User: The target is an SCP2 domain-containing protein from a Gammaproteobacteria bacterium.

Target sequence: MKTEQLAKRSLQLEDSFRYNLLPEEPVTFQFIFDSDDTFHLIANHEQFEFRPGIESPPTLTLWLDKHTTIWRLLEGTLDGMTAFMAGQYRADGNIVLSQLLLYLFQSPQALLAHEIKD

Starting minibinder: MSEFERFKKYVEQFADALEILSKEIEKEVAEEGLSDEEKEKLERFVNVTEEEVKEFRSTKFEEDNEDVIKKMFKKLWKRIQEYLIILGILFDQ

In silico complex, binder last:
Amino acid sequence: MKTEQLAKRSLQLEDSFRYNLLPEEPVTFQFIFDSDDTFHLIANHEQFEFRPGIESPPTLTLWLDKHTTIWRLLEGTLDGMTAFMAGQYRADGNIVLSQLLLYLFQSPQALLAHEIKD
Amino acid sequence: MSEFERFKKYVEQFADALEILSKEIEKEVAEEGLSDEEKEKLERFVNVTEEEVKEFRSTKFEEDNEDVIKKMFKKLWKRIQEYLIILGILFDQ
Repeated sequence: MKTEQLAKRSLQLEDSFRYNLLPEEPVTFQFIFDSDDTFHLIANHEQFEFRPGIESPPTLTLWLDKHTTIWRLLEGTLDGMTAFMAGQYRADGNIVLSQLLLYLFQSPQALLAHEIKD
Repeated sequence: MSEFERFKKYVEQFADALEILSKEIEKEVAEEGLSDEEKEKLERFVNVTEEEVKEFRSTKFEEDNEDVIKKMFKKLWKRIQEYLIILGILFDQ
């Protein structure tokens, strides 16, 4: 994705950013796709930014099928467990951090609304 | 790596993480000035977590029985999700 497209996504997610879930030291999530351009998220307890290209070394790498998958995961419109079971993404590295990523931009009310009855 | 081995690796990582996290929460409950209601919620989470980790560690997973490992994966995924929700609610407010 180009810098302008990533900046637009950052603005769309800014109001839902849950900075208190992150440490002071930056955490980098690298997103690698089957056929789409790579980009990464850099974030800490104050701010976040989506940047094109590779940050080496990242804290965590996600391998996804396509760009729309990560945006839907972060926006809460795609269930993370469902997507993982369907093979739409894989995580490499810290497994708790990989799941925390899915809630960085979701409200607590939205998380409670996904309560599982099984 | 097979799909079975991939899920088994994740379930092992989830169980290991949950064991550490539940022990940390148990210490915080004992040391913090929490309300009785807050203590009860956290203790319930710890008890359920310990039961599910024990279930994982006592279960034999066979490569020809992918449904069992996938069910355990879903269970521990939901437990990590619950931990993150509880943490966000307790420390965000």

Reply: All structures and binding outcomes here come from computation, not experiment.

User: What happens when the binder takes R6->A, F7->W, Q13->R and F73->Y?

Reply: It scores far below the starting design, which remains the incumbent. Originally, F7 in helix 1 and F73 in helix 3 both rest on target F84 and M85, and Q13 on target I95. The variant has no reliable pose. Larger, more polar rings may fit that greasy patch poorly, but no swap is tested alone.

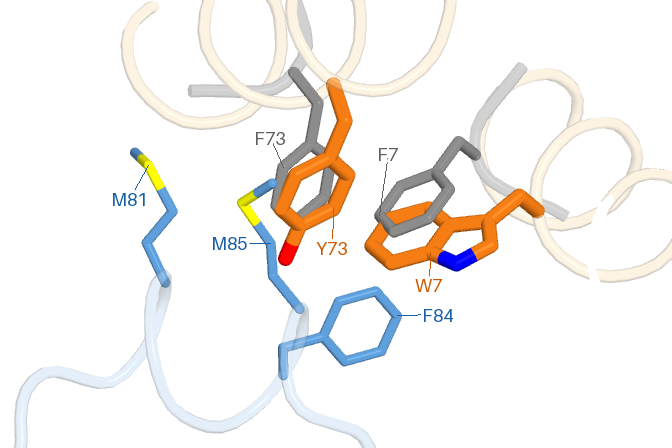
F73->Y and F7->W by target M81, F84 and M85, with old side chains gray, new ones orange and target residues blue. Throughout, dashed lines are the polar contacts of just the one model drawn; the text counts only contacts that most of the models share.

User: What about F14->I, W77->V, G88->I and D92->N?

Reply: Predicted affinity is about unchanged, so the incumbent stays. In helix 3, W77 spans target G80, M81, F84, Q99 and L102, whereas valine reaches only M81. Binder I88 may compensate by contacting target R18, L21, Y103 and L111, where glycine offers little. Position 14 keeps touching target I95.

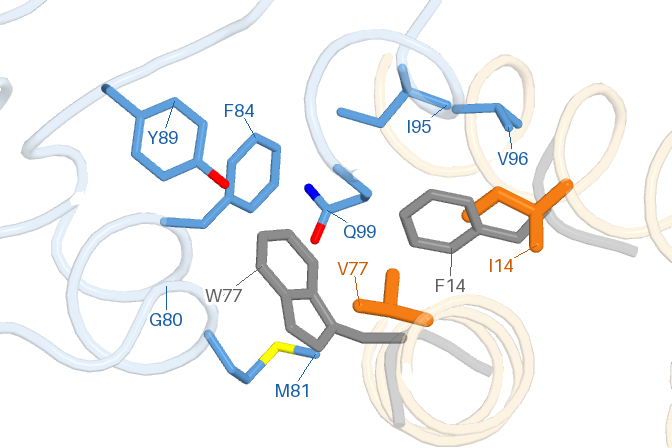
W77->V and F14->I near target M81, F84, I95 and Q99.

User: And F14->I and D92->N with L84->G and I85->E?

Reply: This variant is far inferior by the score, with no dependable pose. In helix 3, L84 normally lies against target Q99, L100 and Y103, and I85 against target L111 and L112. The other swaps appeared in the previous tie, so the likely trouble is removing one hydrophobic side chain and charging its neighbor.

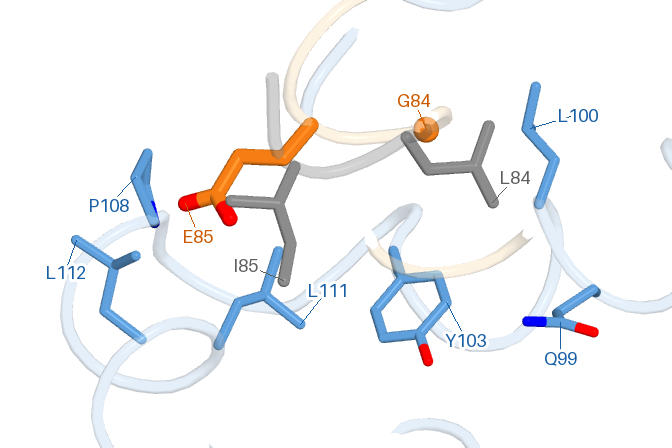
I85->E and L84->G overlaid on the earlier pose, near target L100, Y103, L111 and L112.

User: How do Q13->I, K74->M, W77->V and I89->S fare?

Reply: Predicted affinity is much lower, and the binder's placement is uncertain. The swaps alter K74, which lies along target M81 and M85, and remove the broad W77 ring. Losing tryptophan may matter more without I88, though the other swaps could also be responsible.

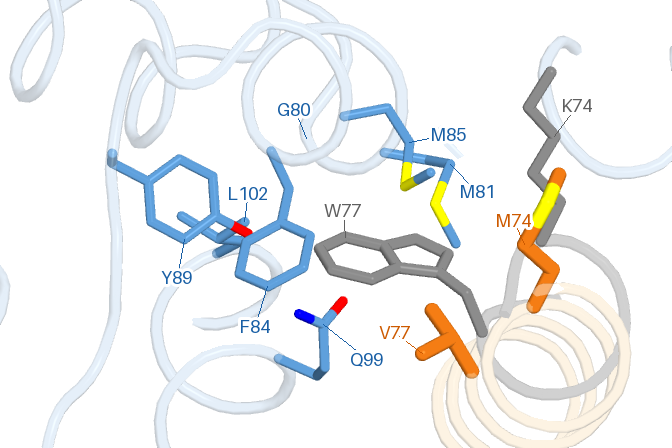
W77->V and K74->M around target M81, M85, Q99 and L102.

User: Next is E3->D, K74->Y, Q81->P and D92->L.

Reply: That scores far below the incumbent. Binder Q81 loses its hydrogen bond to target Y103, the pose moves, and binder W77 loses its backbone bond to target Q99. Proline lacks a backbone NH and plausibly distorts helix 3.

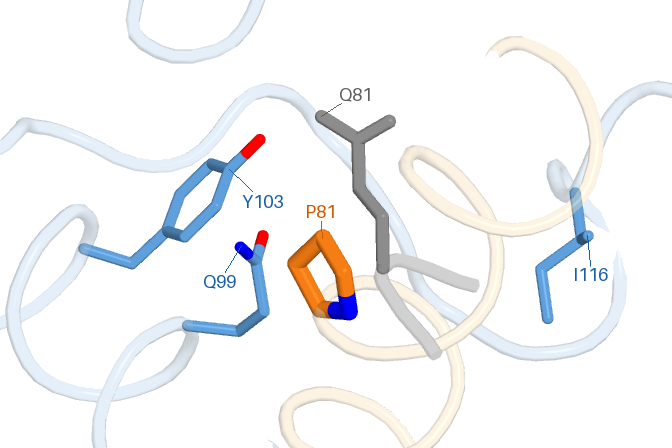
Q81->P beside target Q99, Y103 and I116.

User: What do K70->Y and F73->I do?

Reply: They lower predicted affinity. Both helix 3 positions still touch target M85, but I73 misses target F84, and binder F7 loses it too. The phenyl ring at 73 may help hold this cluster together.

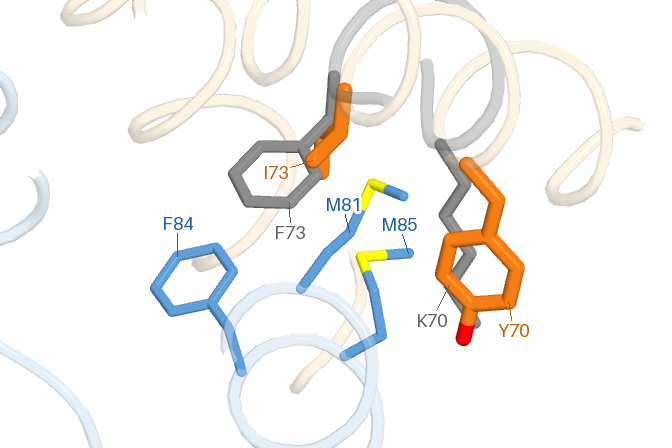
F73->I and K70->Y facing target M81, F84 and M85.

User: How about Y10->A with E82->Q?

Reply: The pair is superior by the score and becomes the incumbent. In helix 1, Y10 touches target F84 and I95 and hydrogen-bonds to the target's A91 backbone. Alanine keeps only I95, but binder R6 now bonds to the target's F84 backbone. Less bulk may let the helix settle differently, though Q82, without steady contact here, could also contribute.

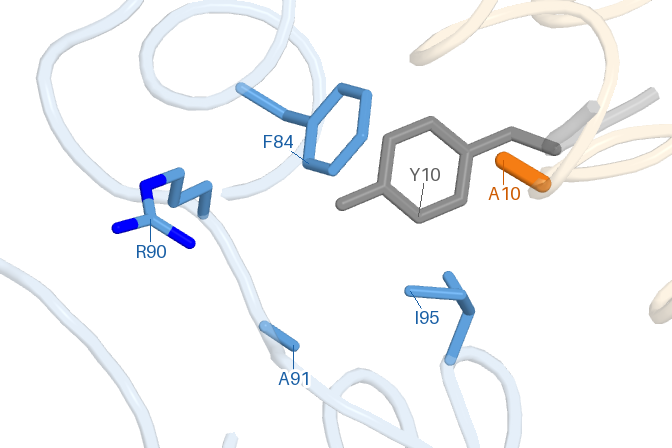
Y10->A near target F84, A91 and I95.

User: On that background, what about I25->A, V48->N, E52->D and L84->I?

Reply: Predicted affinity is higher, and all four carry forward. In helix 2, N48 hydrogen-bonds to the target's D118 backbone, which valine's side chain cannot do. Binder I84 retains target L100 and Y103 and adds Q99, a contact leucine makes in the starting design but not after Y10->A and E82->Q. Positions 25 and 52 make no lasting contact. Either gain could help, but neither is isolated.

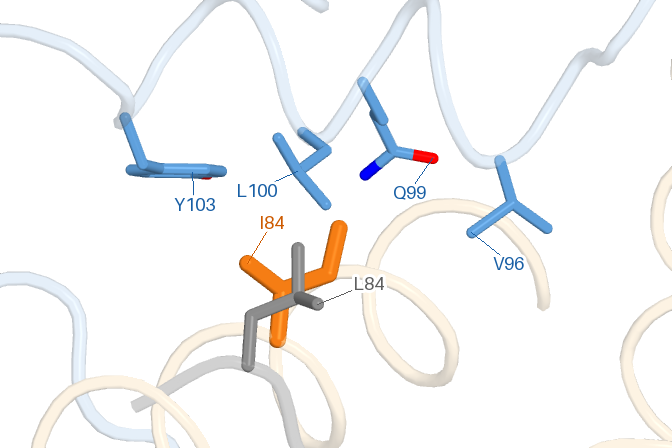
L84->I among target V96, Q99, L100 and Y103.

User: And R6->F with R44->K?

Reply: The result scores below the new incumbent. Binder R6 bonds to the backbone of target F84 and M85, and R44 in helix 2 to that of target K117. Phenylalanine only leans on target F84 and R90, while lysine just grazes target D118. Arginine's reach and multiple hydrogen-bond donors probably suit these backbone sites better.

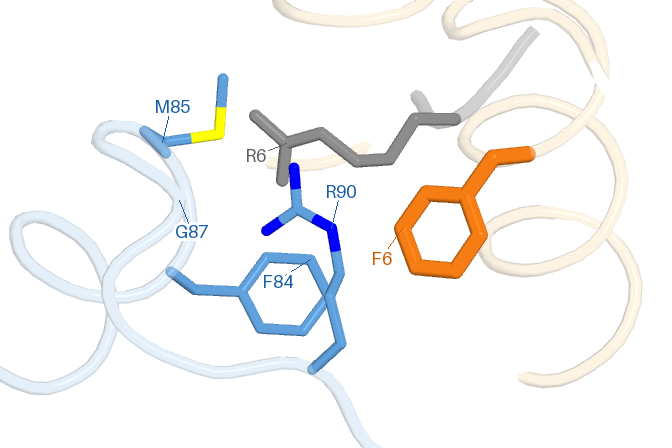
R6->F beside target F84, M85 and R90.

User: What comes of F14->L and L21->M?

Reply: They score level with the incumbent and are not kept. These helix 1 positions still touch target I95 and V96, respectively, suggesting that several hydrophobic shapes can serve there.

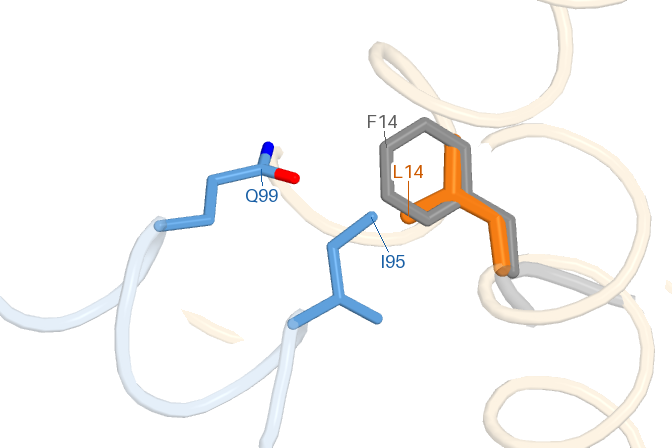
F14->L near target I95 and Q99.

User: How do F73->Y, I84->K, I89->K and D92->F turn out?

Reply: Predicted affinity is far lower. Along helix 3, K84 keeps only target Y103, K89 gives up isoleucine's contacts with target L112 and E115, and F92 forfeits aspartate's salt bridge to target R18. Y73 keeps its partners, but the pose shifts. Charged lysines probably sit badly against the target's leucines.

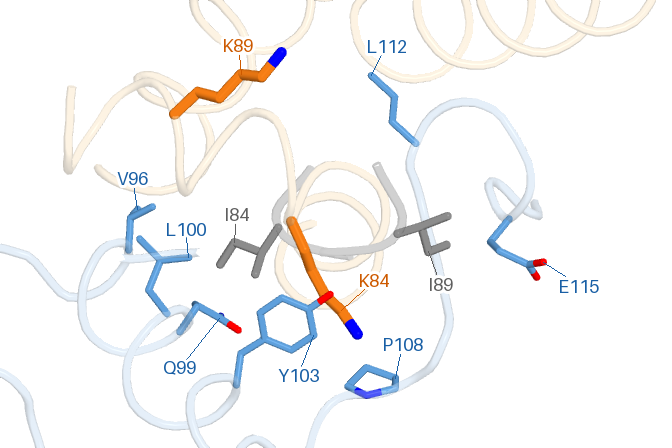
I84->K and I89->K near target L100, Y103, L112 and E115.

User: What about E3->L, F14->D, I80->H and I85->Y?

Reply: By the score, they are greatly inferior. Binder D14 puts a charge against hydrophobic target I95. Y85 trades isoleucine's contacts with target Y103 and L111 for L112 and I116, and H80 adds target V96 while binder W77 loses its bond to target Q99. Charge and extra bulk are both plausible causes.

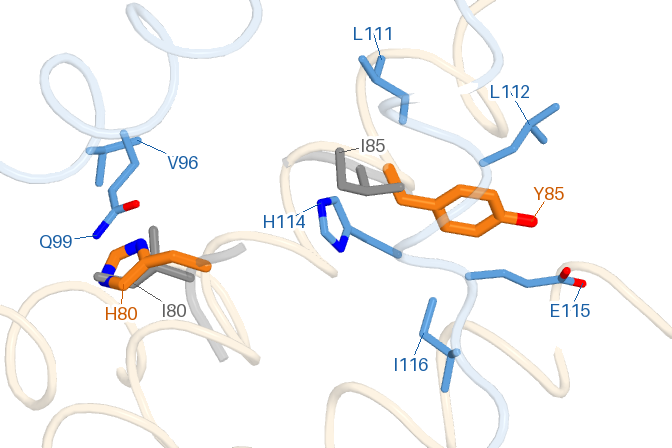
I85->Y and I80->H near target V96, Q99, L111 and L112.

User: And A10->Q with D92->T?

Reply: Predicted affinity is essentially the same, so the incumbent holds. Binder Q10 touches target F84 as alanine does. T92 loses the salt bridge to target R18, and binder R6 loses its backbone bonds. Gains elsewhere, including binder Q82 bonding to the target's D118 backbone, may offset these, so neither lost interaction looks indispensable.

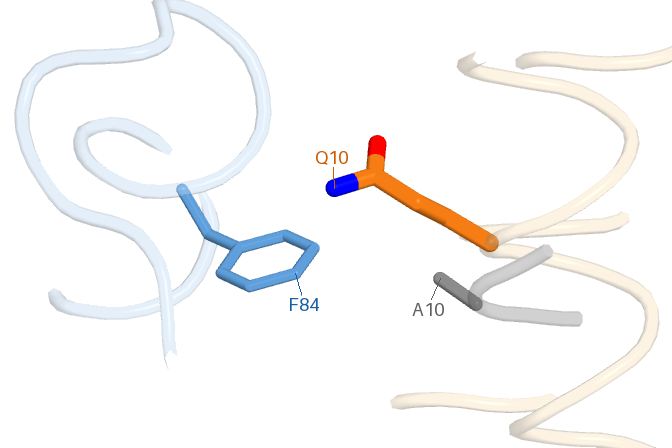
A10->Q beside target F84.

User: What happens with I89->E and F91->A?

Reply: The design scores below the incumbent. Near the end of helix 3, A91 preserves phenylalanine's contacts with target N20, but E89 no longer engages target L112 or E115. Repulsion between the glutamates is a possible reason. Binder R44 and N48 also lose their bonds to the target's tail.

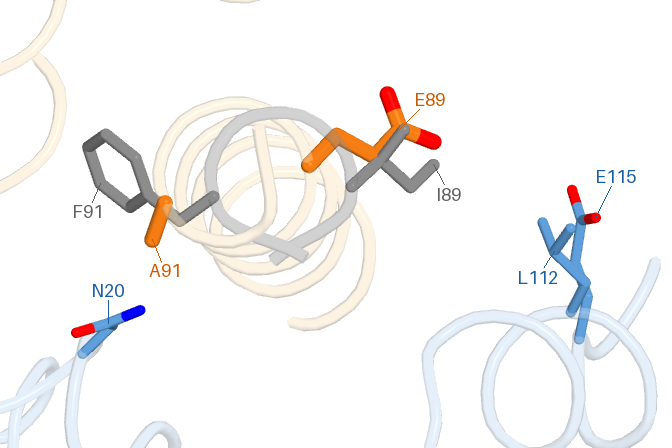
I89->E and F91->A near target N20, L112 and E115.

User: How about E3->A, K41->L, I84->V and I85->F?

Reply: Predicted affinity is much lower. In helix 2, L41 cannot form lysine's salt bridge to target E115. Binder V84 loses target Q99 and Y103, and F85 keeps only target L111. The lost charge pairing and poorer fit may both count.

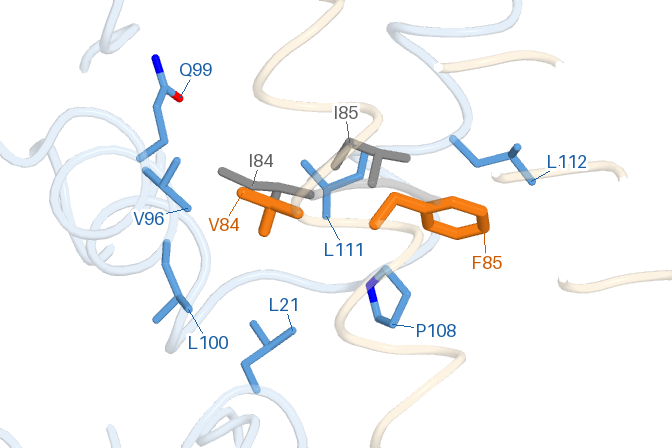
I84->V and I85->F near target Q99, L100, L111 and L112.

User: And R6->F with Q13->I?

Reply: That pair scores far below the incumbent. Binder F6 again replaces backbone hydrogen bonds with contact on target F84 and R90, while binder F7 and A10 lose target F84. I13 still touches target I95, so its own contacts do not explain why the drop exceeds that of the earlier R6->F round.

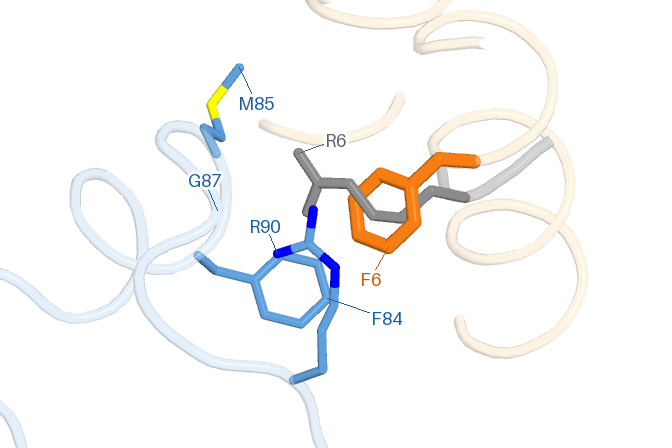
R6->F near target F84, M85, G87 and R90.

User: Which design is best overall?

Reply: The incumbent carrying Y10->A, I25->A, V48->N, E52->D, E82->Q and L84->I, with a confidently modelled interface and far higher predicted affinity than the start.

Its sequence is: MSEFERFKKAVEQFADALEILSKEAEKEVAEEGLSDEEKEKLERFVNNTEEDVKEFRSTKFEEDNEDVIKKMFKKLWKRIQQYIIILGILFDQ

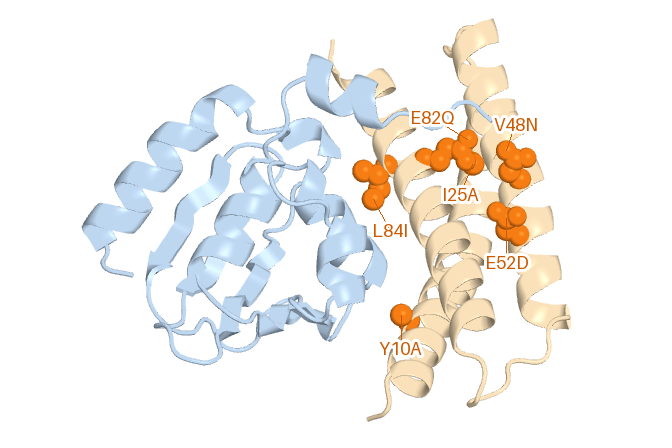
The final complex, with the target pale blue, the binder pale orange and changed side chains as orange spheres.

User: What does this target want from a binder?

Reply: The predictions favor a hydrophobic center with polar edges, though grouped swaps leave individual credit uncertain. Binder F7 and F73 cover target F84 and M85, and W77 stretches from target M81 to L102. Isoleucines at binder 84, 85 and 89 fit the surface running from target Q99 and Y103 to L112 and E115. Binder 14 and 21 accept varied hydrophobic side chains against target I95 and V96, and alanine or glutamine serves at binder 10.

At the edges, the predictions favor hydrogen-bond donors at binder 6, 44 and 48 for the target's backbone, and lysine at binder 41 opposite target E115. They disfavor combinations that put charges at binder 14, 84, 85 or 89, glycine at 84, proline at 81, aromatic rings at 6 or 85, or replacements for F73.